Designing a nanobody against a Solirubrobacterales response regulator

Target response regulator: MSRVLVVDDDPDIVDLLRLRLELAGHTVRTASNGELGWEAILDEVPDLAVLDVSMPRLDGLSLTRRLRGHAETAGLPILVLTAAVQTADAENAIAAGATAYAKKPFSPKALALRVQAMLEDPGA

Starting nanobody: QVQLVESGGGLVQPGGSLRLSCAASGFKFSFYNMYWVRQAPGKGPEWLSHMYANGAYAKYTDSVKGRFTISRDNAKNTLYLQMNSLKPDDTAVYYCVARSMGLIPEKYWGQGTQVTVSS

The site spans the target's helix around I94, its strand from A100 to A102, the helix carrying R114, and nearby loops, including the tail from D121 to A124. The binder meets it mainly through its CDR loops. Numbering is sequential along each chain and follows no antibody scheme.

All structures and binding effects here are computed and would need confirming by experiment. Each round alters the best design so far, the incumbent, and its substitutions carry forward only if the variant is predicted to be better.

Problem 1. Is the variant with Y to H at position 52 and S to R at position 100 predicted to be the better binder?

Solution. No, it is predicted to be worse. In CDR2, Y52 lies against target R68 and T99 and hydrogen bonds to T99 and the G75 backbone. The shorter histidine instead reaches target I94, G97 and the A98 backbone. Binder position 100 only grazes target R114 either way, but neither substitution is tested alone.

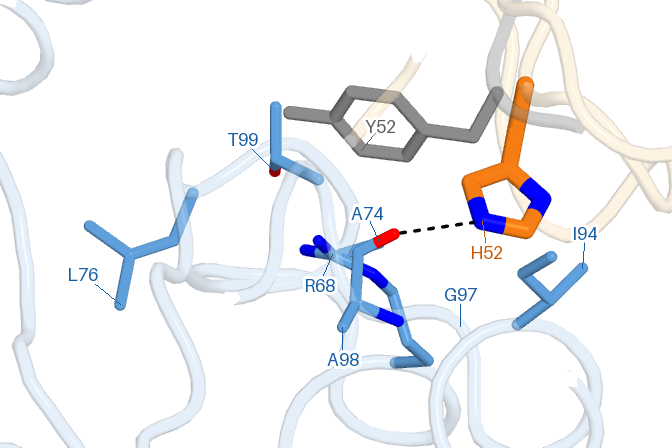
Y to H at position 52 near target R68, I94 and T99, with the old side chain gray, the new one orange and target residues blue. Here and below, any dashes link polar atoms that lie close in one sampled model; the description keeps to bonds found in a majority of the models.

Problem 2. What's the binding verdict on F to Y at position 31, Y to E at position 52 and R to Y at position 99?

Solution. Indifferent: no real change is predicted. Binder Y31 adds a hydrogen bond to target E91, binder E52 forms a salt bridge with target R68, and binder Y99 removes a positive charge beside target R114. Losing the tyrosine's packing at position 52 may offset these gains.

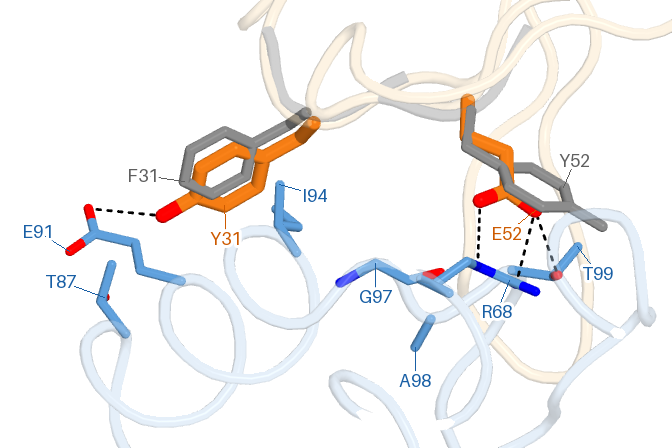
Y to E at position 52 and F to Y at position 31, near target R68, E91 and T99.

Problem 3. Is K to R at position 107 an upgrade?

Solution. No, it is a predicted sidegrade. Neither side chain at this CDR3 position contacts the target steadily, and the positive charge is conserved.

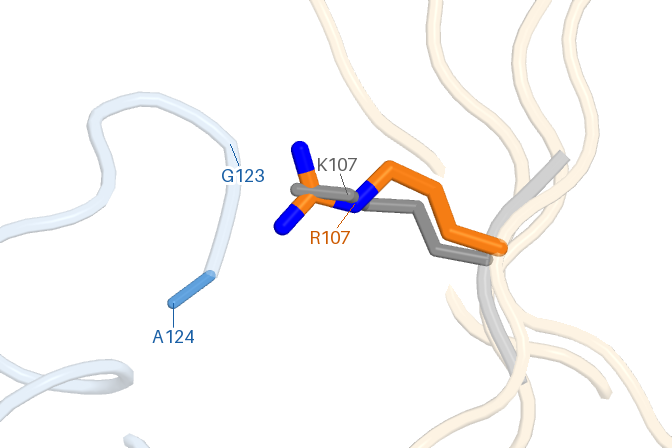
K to R at position 107, with target G123 and A124.

Problem 4. Will the target be bound less tightly after F to L at position 31, N to E at position 54 and Y to K at position 57?

Solution. Yes, far less tightly, by prediction. In the incumbent, F31 and N54 both touch target I94, while Y57 rests on target A74. The variant cannot be placed reliably on the target, so contacts cannot show which substitution is responsible.

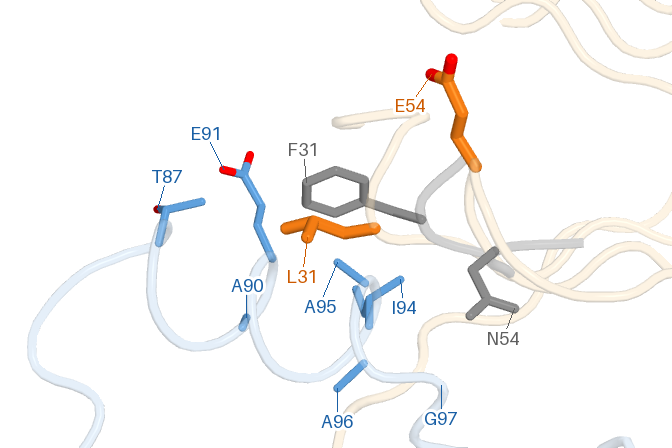
F to L at position 31 and N to E at position 54, near target E91 and I94.

Problem 5. Is the variant with F to I at position 31 predicted to bind better?

Solution. No, it is predicted to bind worse. The CDR1 phenylalanine covers target A90, E91 and I94, whereas isoleucine reaches only I94. Both are hydrophobic, so a flat ring may suit this helix surface better than a branched chain.

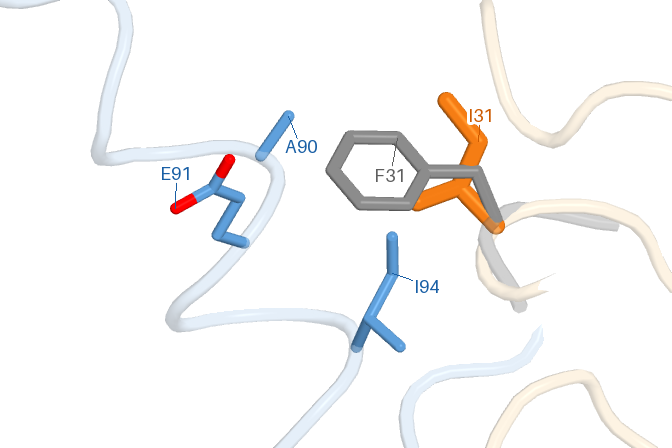
F to I at position 31, beside target A90, E91 and I94.

Problem 6. What's the verdict on N to V at position 54 and R to E at position 99?

Solution. Indifferent: predicted binding is about the same. Binder E99 turns a like-charge pairing with target R114 into a salt bridge. Valine still touches target I94 but cannot hydrogen bond to its backbone as asparagine does, so gain and loss may cancel.

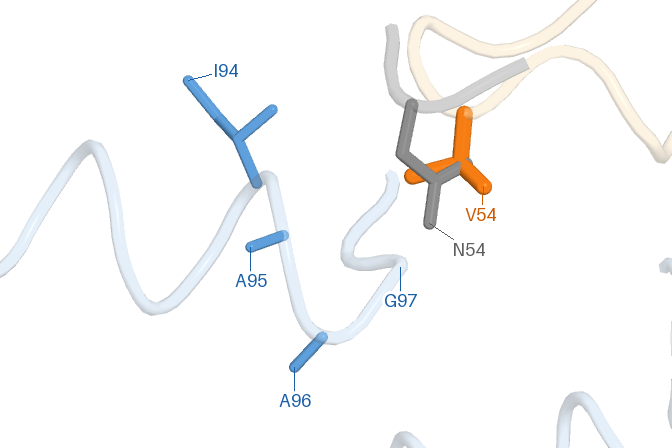
N to V at position 54, near target I94 and G97.

Problem 7. Is N to H at position 33, with R to K at position 99 and G to T at position 102, an upgrade?

Solution. Yes, it is a predicted upgrade, and all three substitutions enter the incumbent. Binder T102 keeps glycine's backbone hydrogen bond to target R114 and adds packing against target Y101. Binder H33 preserves the bond to the target's T99 backbone, and binder K99 remains a positive charge near target R114. The added packing may help, but its share is not isolated.

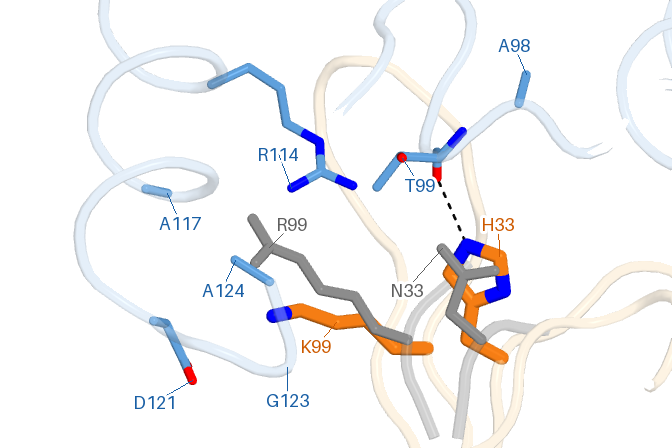
R to K at position 99 and N to H at position 33, near target T99, R114 and D121.

Problem 8. Will the new incumbent hold the target less tightly after K to R at position 107?

Solution. No, it is expected to hold about equally tightly. The arginine just brushes target A124, whose backbone gains a hydrogen bond from binder K99. Contacts with the very end of the chain may be worth little.

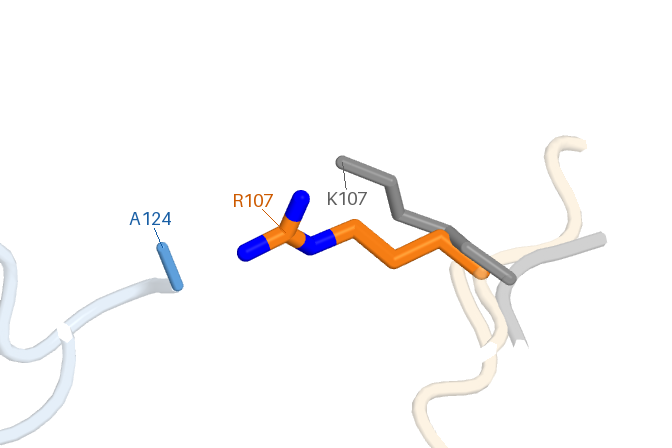
K to R at position 107, with target A124.

Problem 9. Is the variant with P to E at position 105 predicted to be the better binder?

Solution. Yes, it is predicted to be better and becomes the incumbent. The CDR3 proline simply rests against target R114. Glutamate keeps that packing and adds a salt bridge, which probably explains the gain. Binder Y35 also picks up a hydrogen bond to target D121.

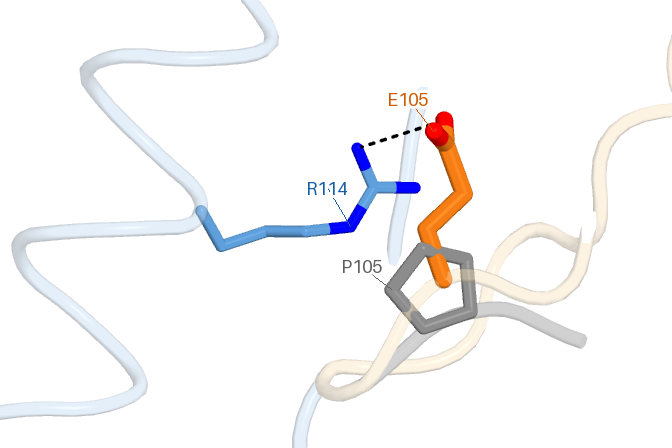
P to E at position 105, beside target R114.

Problem 10. What's the binding verdict on S to D at position 30 and N to R at position 54?

Solution. Unfavorable: weaker binding is predicted. Binder position 30 skims target I94 before and after. Binder R54 still touches I94 but loses asparagine's hydrogen bond to its backbone, a possible cost that cannot be separated from the new charges.

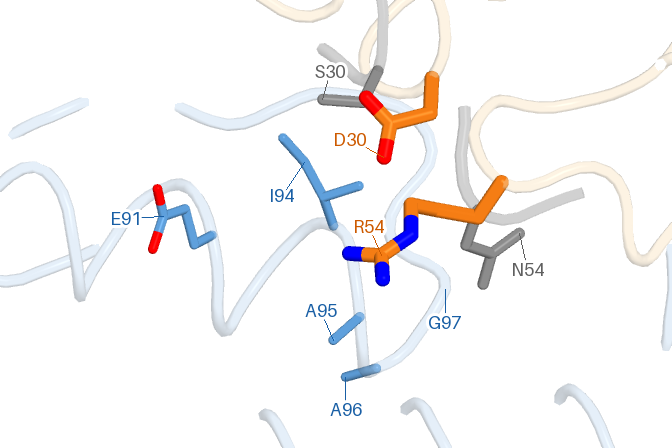
N to R at position 54 and S to D at position 30, near target E91 and I94.

Problem 11. Is F to N at position 31, with Y to F at position 57 and S to R at position 100, an upgrade?

Solution. No, it is a large predicted downgrade. Binder N31 hydrogen bonds to target E91 but leaves the hydrophobic A90 and I94. Binder R100 loses serine's backbone hydrogen bond to target R114, while binder F57 keeps tyrosine's contacts. Positions 31 and 100 are therefore the likelier causes.

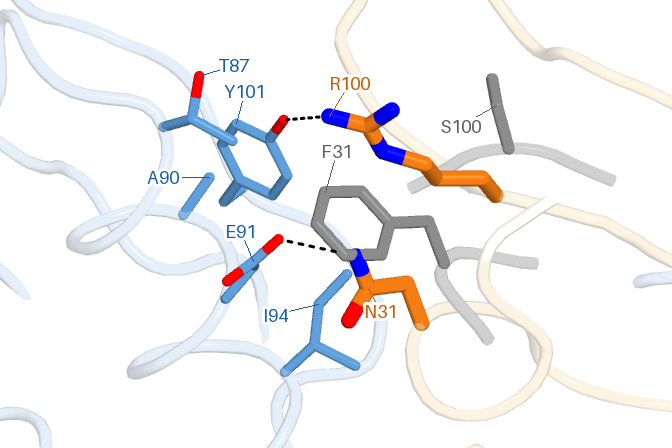
F to N at position 31 and S to R at position 100, near target E91, I94 and Y101.

Problem 12. Will the target be bound less tightly after K to A at position 59?

Solution. No, about equally tightly, by prediction. Alanine gives up the CDR2 lysine's packing and hydrogen bond with target A124, again suggesting that this terminal residue matters little. A new bond from binder N54 to the target's A95 backbone may also compensate.

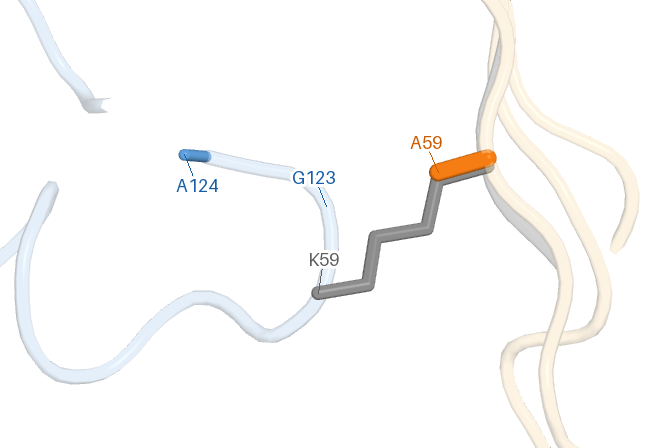
K to A at position 59, with target G123 and A124.

Problem 13. Is the variant with L to N at position 103 predicted to bind better?

Solution. No, it is predicted to bind far worse. In CDR3, L103 pairs its backbone with that of target Y101 and nestles among target A102, A110, L111 and R114. The variant has no dependable modelled placement. Asparagine is similar in size but polar, so it probably suits this largely hydrophobic pocket poorly.

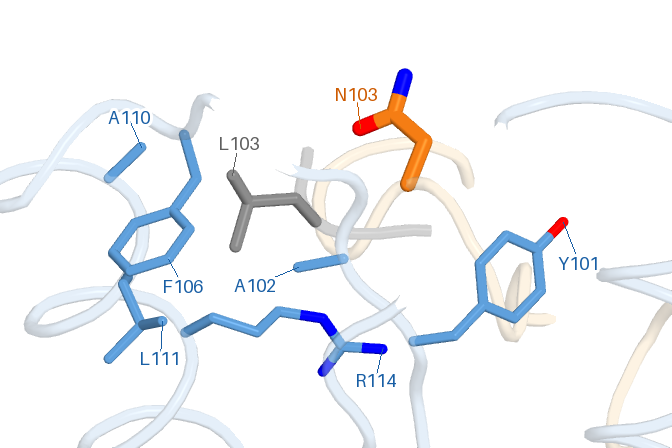
L to N at position 103, overlaid on the incumbent's pose, with target Y101, A110, L111 and R114.

Problem 14. What's the verdict on S to I at position 30?

Solution. Unfavorable: predicted binding weakens. Both CDR1 residues make only glancing contact with the target helix around I94. Binder Y52 loses its hydrogen bond to target T99, but that also happens in round 6 with no net penalty, so the contacts do not clearly explain the result.

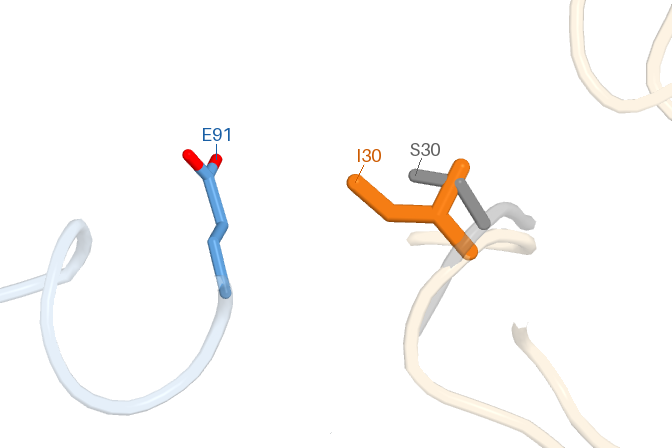
S to I at position 30, with target E91.

Problem 15. Is S to K at position 30, with Y to A at position 52 and N to Y at position 54, an upgrade?

Solution. No, a large downgrade is predicted. Binder A52 loses tyrosine's contact with target G97 and T99. Binder Y54 lies against target I94 and A95 without asparagine's hydrogen bond, and binder K30 makes no lasting contact. The CDR2 losses plausibly add up, though their shares are unknown.

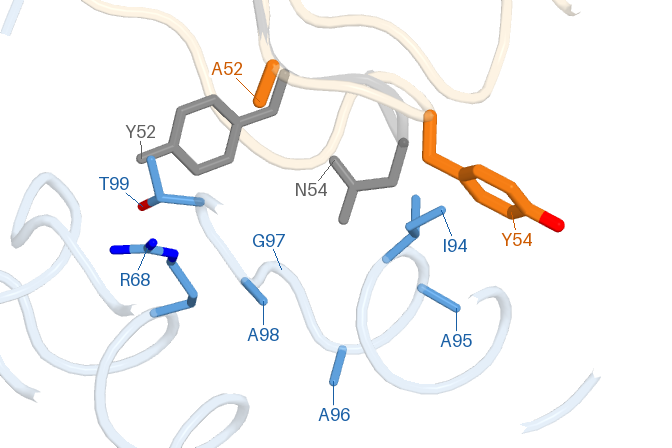
N to Y at position 54 and Y to A at position 52, near target I94, G97 and T99.

Problem 16. Will the target be bound less tightly after L to W at position 103?

Solution. Yes, predicted binding is far weaker, and no reliable bound arrangement emerges. Tryptophan is hydrophobic but probably too bulky for leucine's place beside target A110 and L111. Together with round 13, this suggests that the pocket selects for both size and nonpolar character.

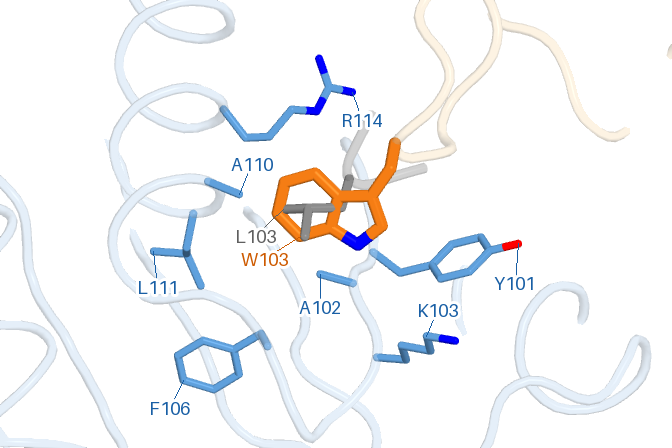
L to W at position 103, with target F106, A110, L111 and R114.

Problem 17. Is the variant with S to N at position 100 and M to Y at position 101 predicted to be the better binder?

Solution. No, it is predicted to be far worse. Binder M101 fits against target I94 and A98 through Y101, pairing backbones with the last of these. The new tyrosine instead touches target D121, perhaps because its rigid ring cannot fit where flexible methionine does. Binder N100 also loses the backbone bond to target R114, so either substitution may contribute.

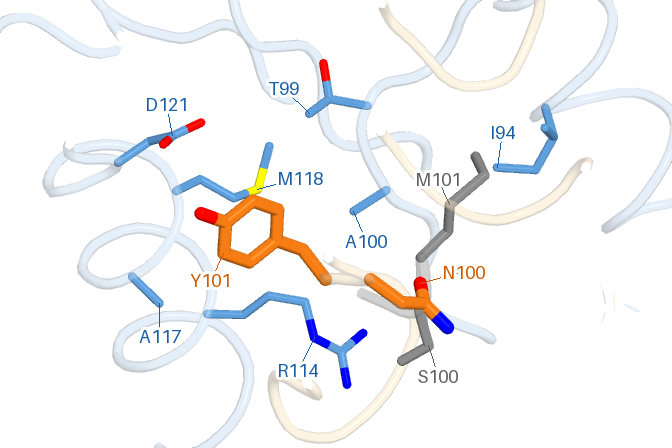
M to Y at position 101 and S to N at position 100, near target I94, R114 and D121.

Problem 18. What's the binding verdict on F to H at position 31 and Y to F at position 52?

Solution. Favorable: stronger binding is predicted, and this variant becomes the incumbent. Binder H31 keeps a ring against target I94 but leaves A90 and E91. Without the hydroxyl, binder F52 gives up target T99 and lies against R68 and G97. Binder N54 gains a hydrogen bond to the target's A95 backbone. These mixed changes do not single out either substitution.

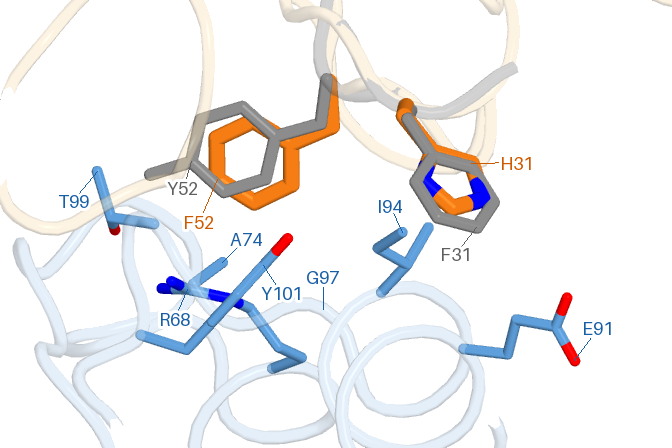
Y to F at position 52 and F to H at position 31, near target R68, I94 and G97.

This incumbent is the best design overall and is predicted to bind far better than the start. It carries H33, K99 and T102 from round 7, E105 from round 9, and H31 and F52 from round 18.

Final nanobody: QVQLVESGGGLVQPGGSLRLSCAASGFKFSHYHMYWVRQAPGKGPEWLSHMFANGAYAKYTDSVKGRFTISRDNAKNTLYLQMNSLKPDDTAVYYCVAKSMTLIEEKYWGQGTQVTVSS

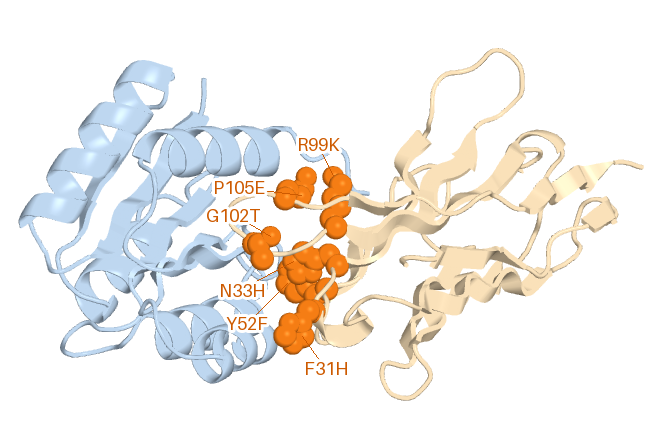
The whole final complex, with the target pale blue, the binder pale orange and side chains that differ from the start as orange spheres.

The predictions favor a binder whose CDR3 pairs backbones with the target strand at Y101, with flexible methionine at binder position 101 and medium-sized, nonpolar leucine at 103. Around these, they favor glutamate at 105 for a salt bridge to target R114, which binder S100 and T102 also hold through backbone hydrogen bonds. In the final model, binder Y35 and K99 engage target D121.

In the other loops, mostly on the evidence of combined substitutions, the predictions favor a flat ring at binder position 31 against target I94, phenylalanine at 52 against target R68 and G97, and asparagine at 54 to bond with the target's helix backbone. Binder positions 59 and 107 appear tolerant of the substitutions tried.

They disfavor a polar or oversized residue at binder position 103 and isoleucine at 30 or 31. Less certainly, because these come only in combinations, they also argue against tyrosine at 101, arginine or asparagine at 100, alanine at 52 and a charged residue at 54.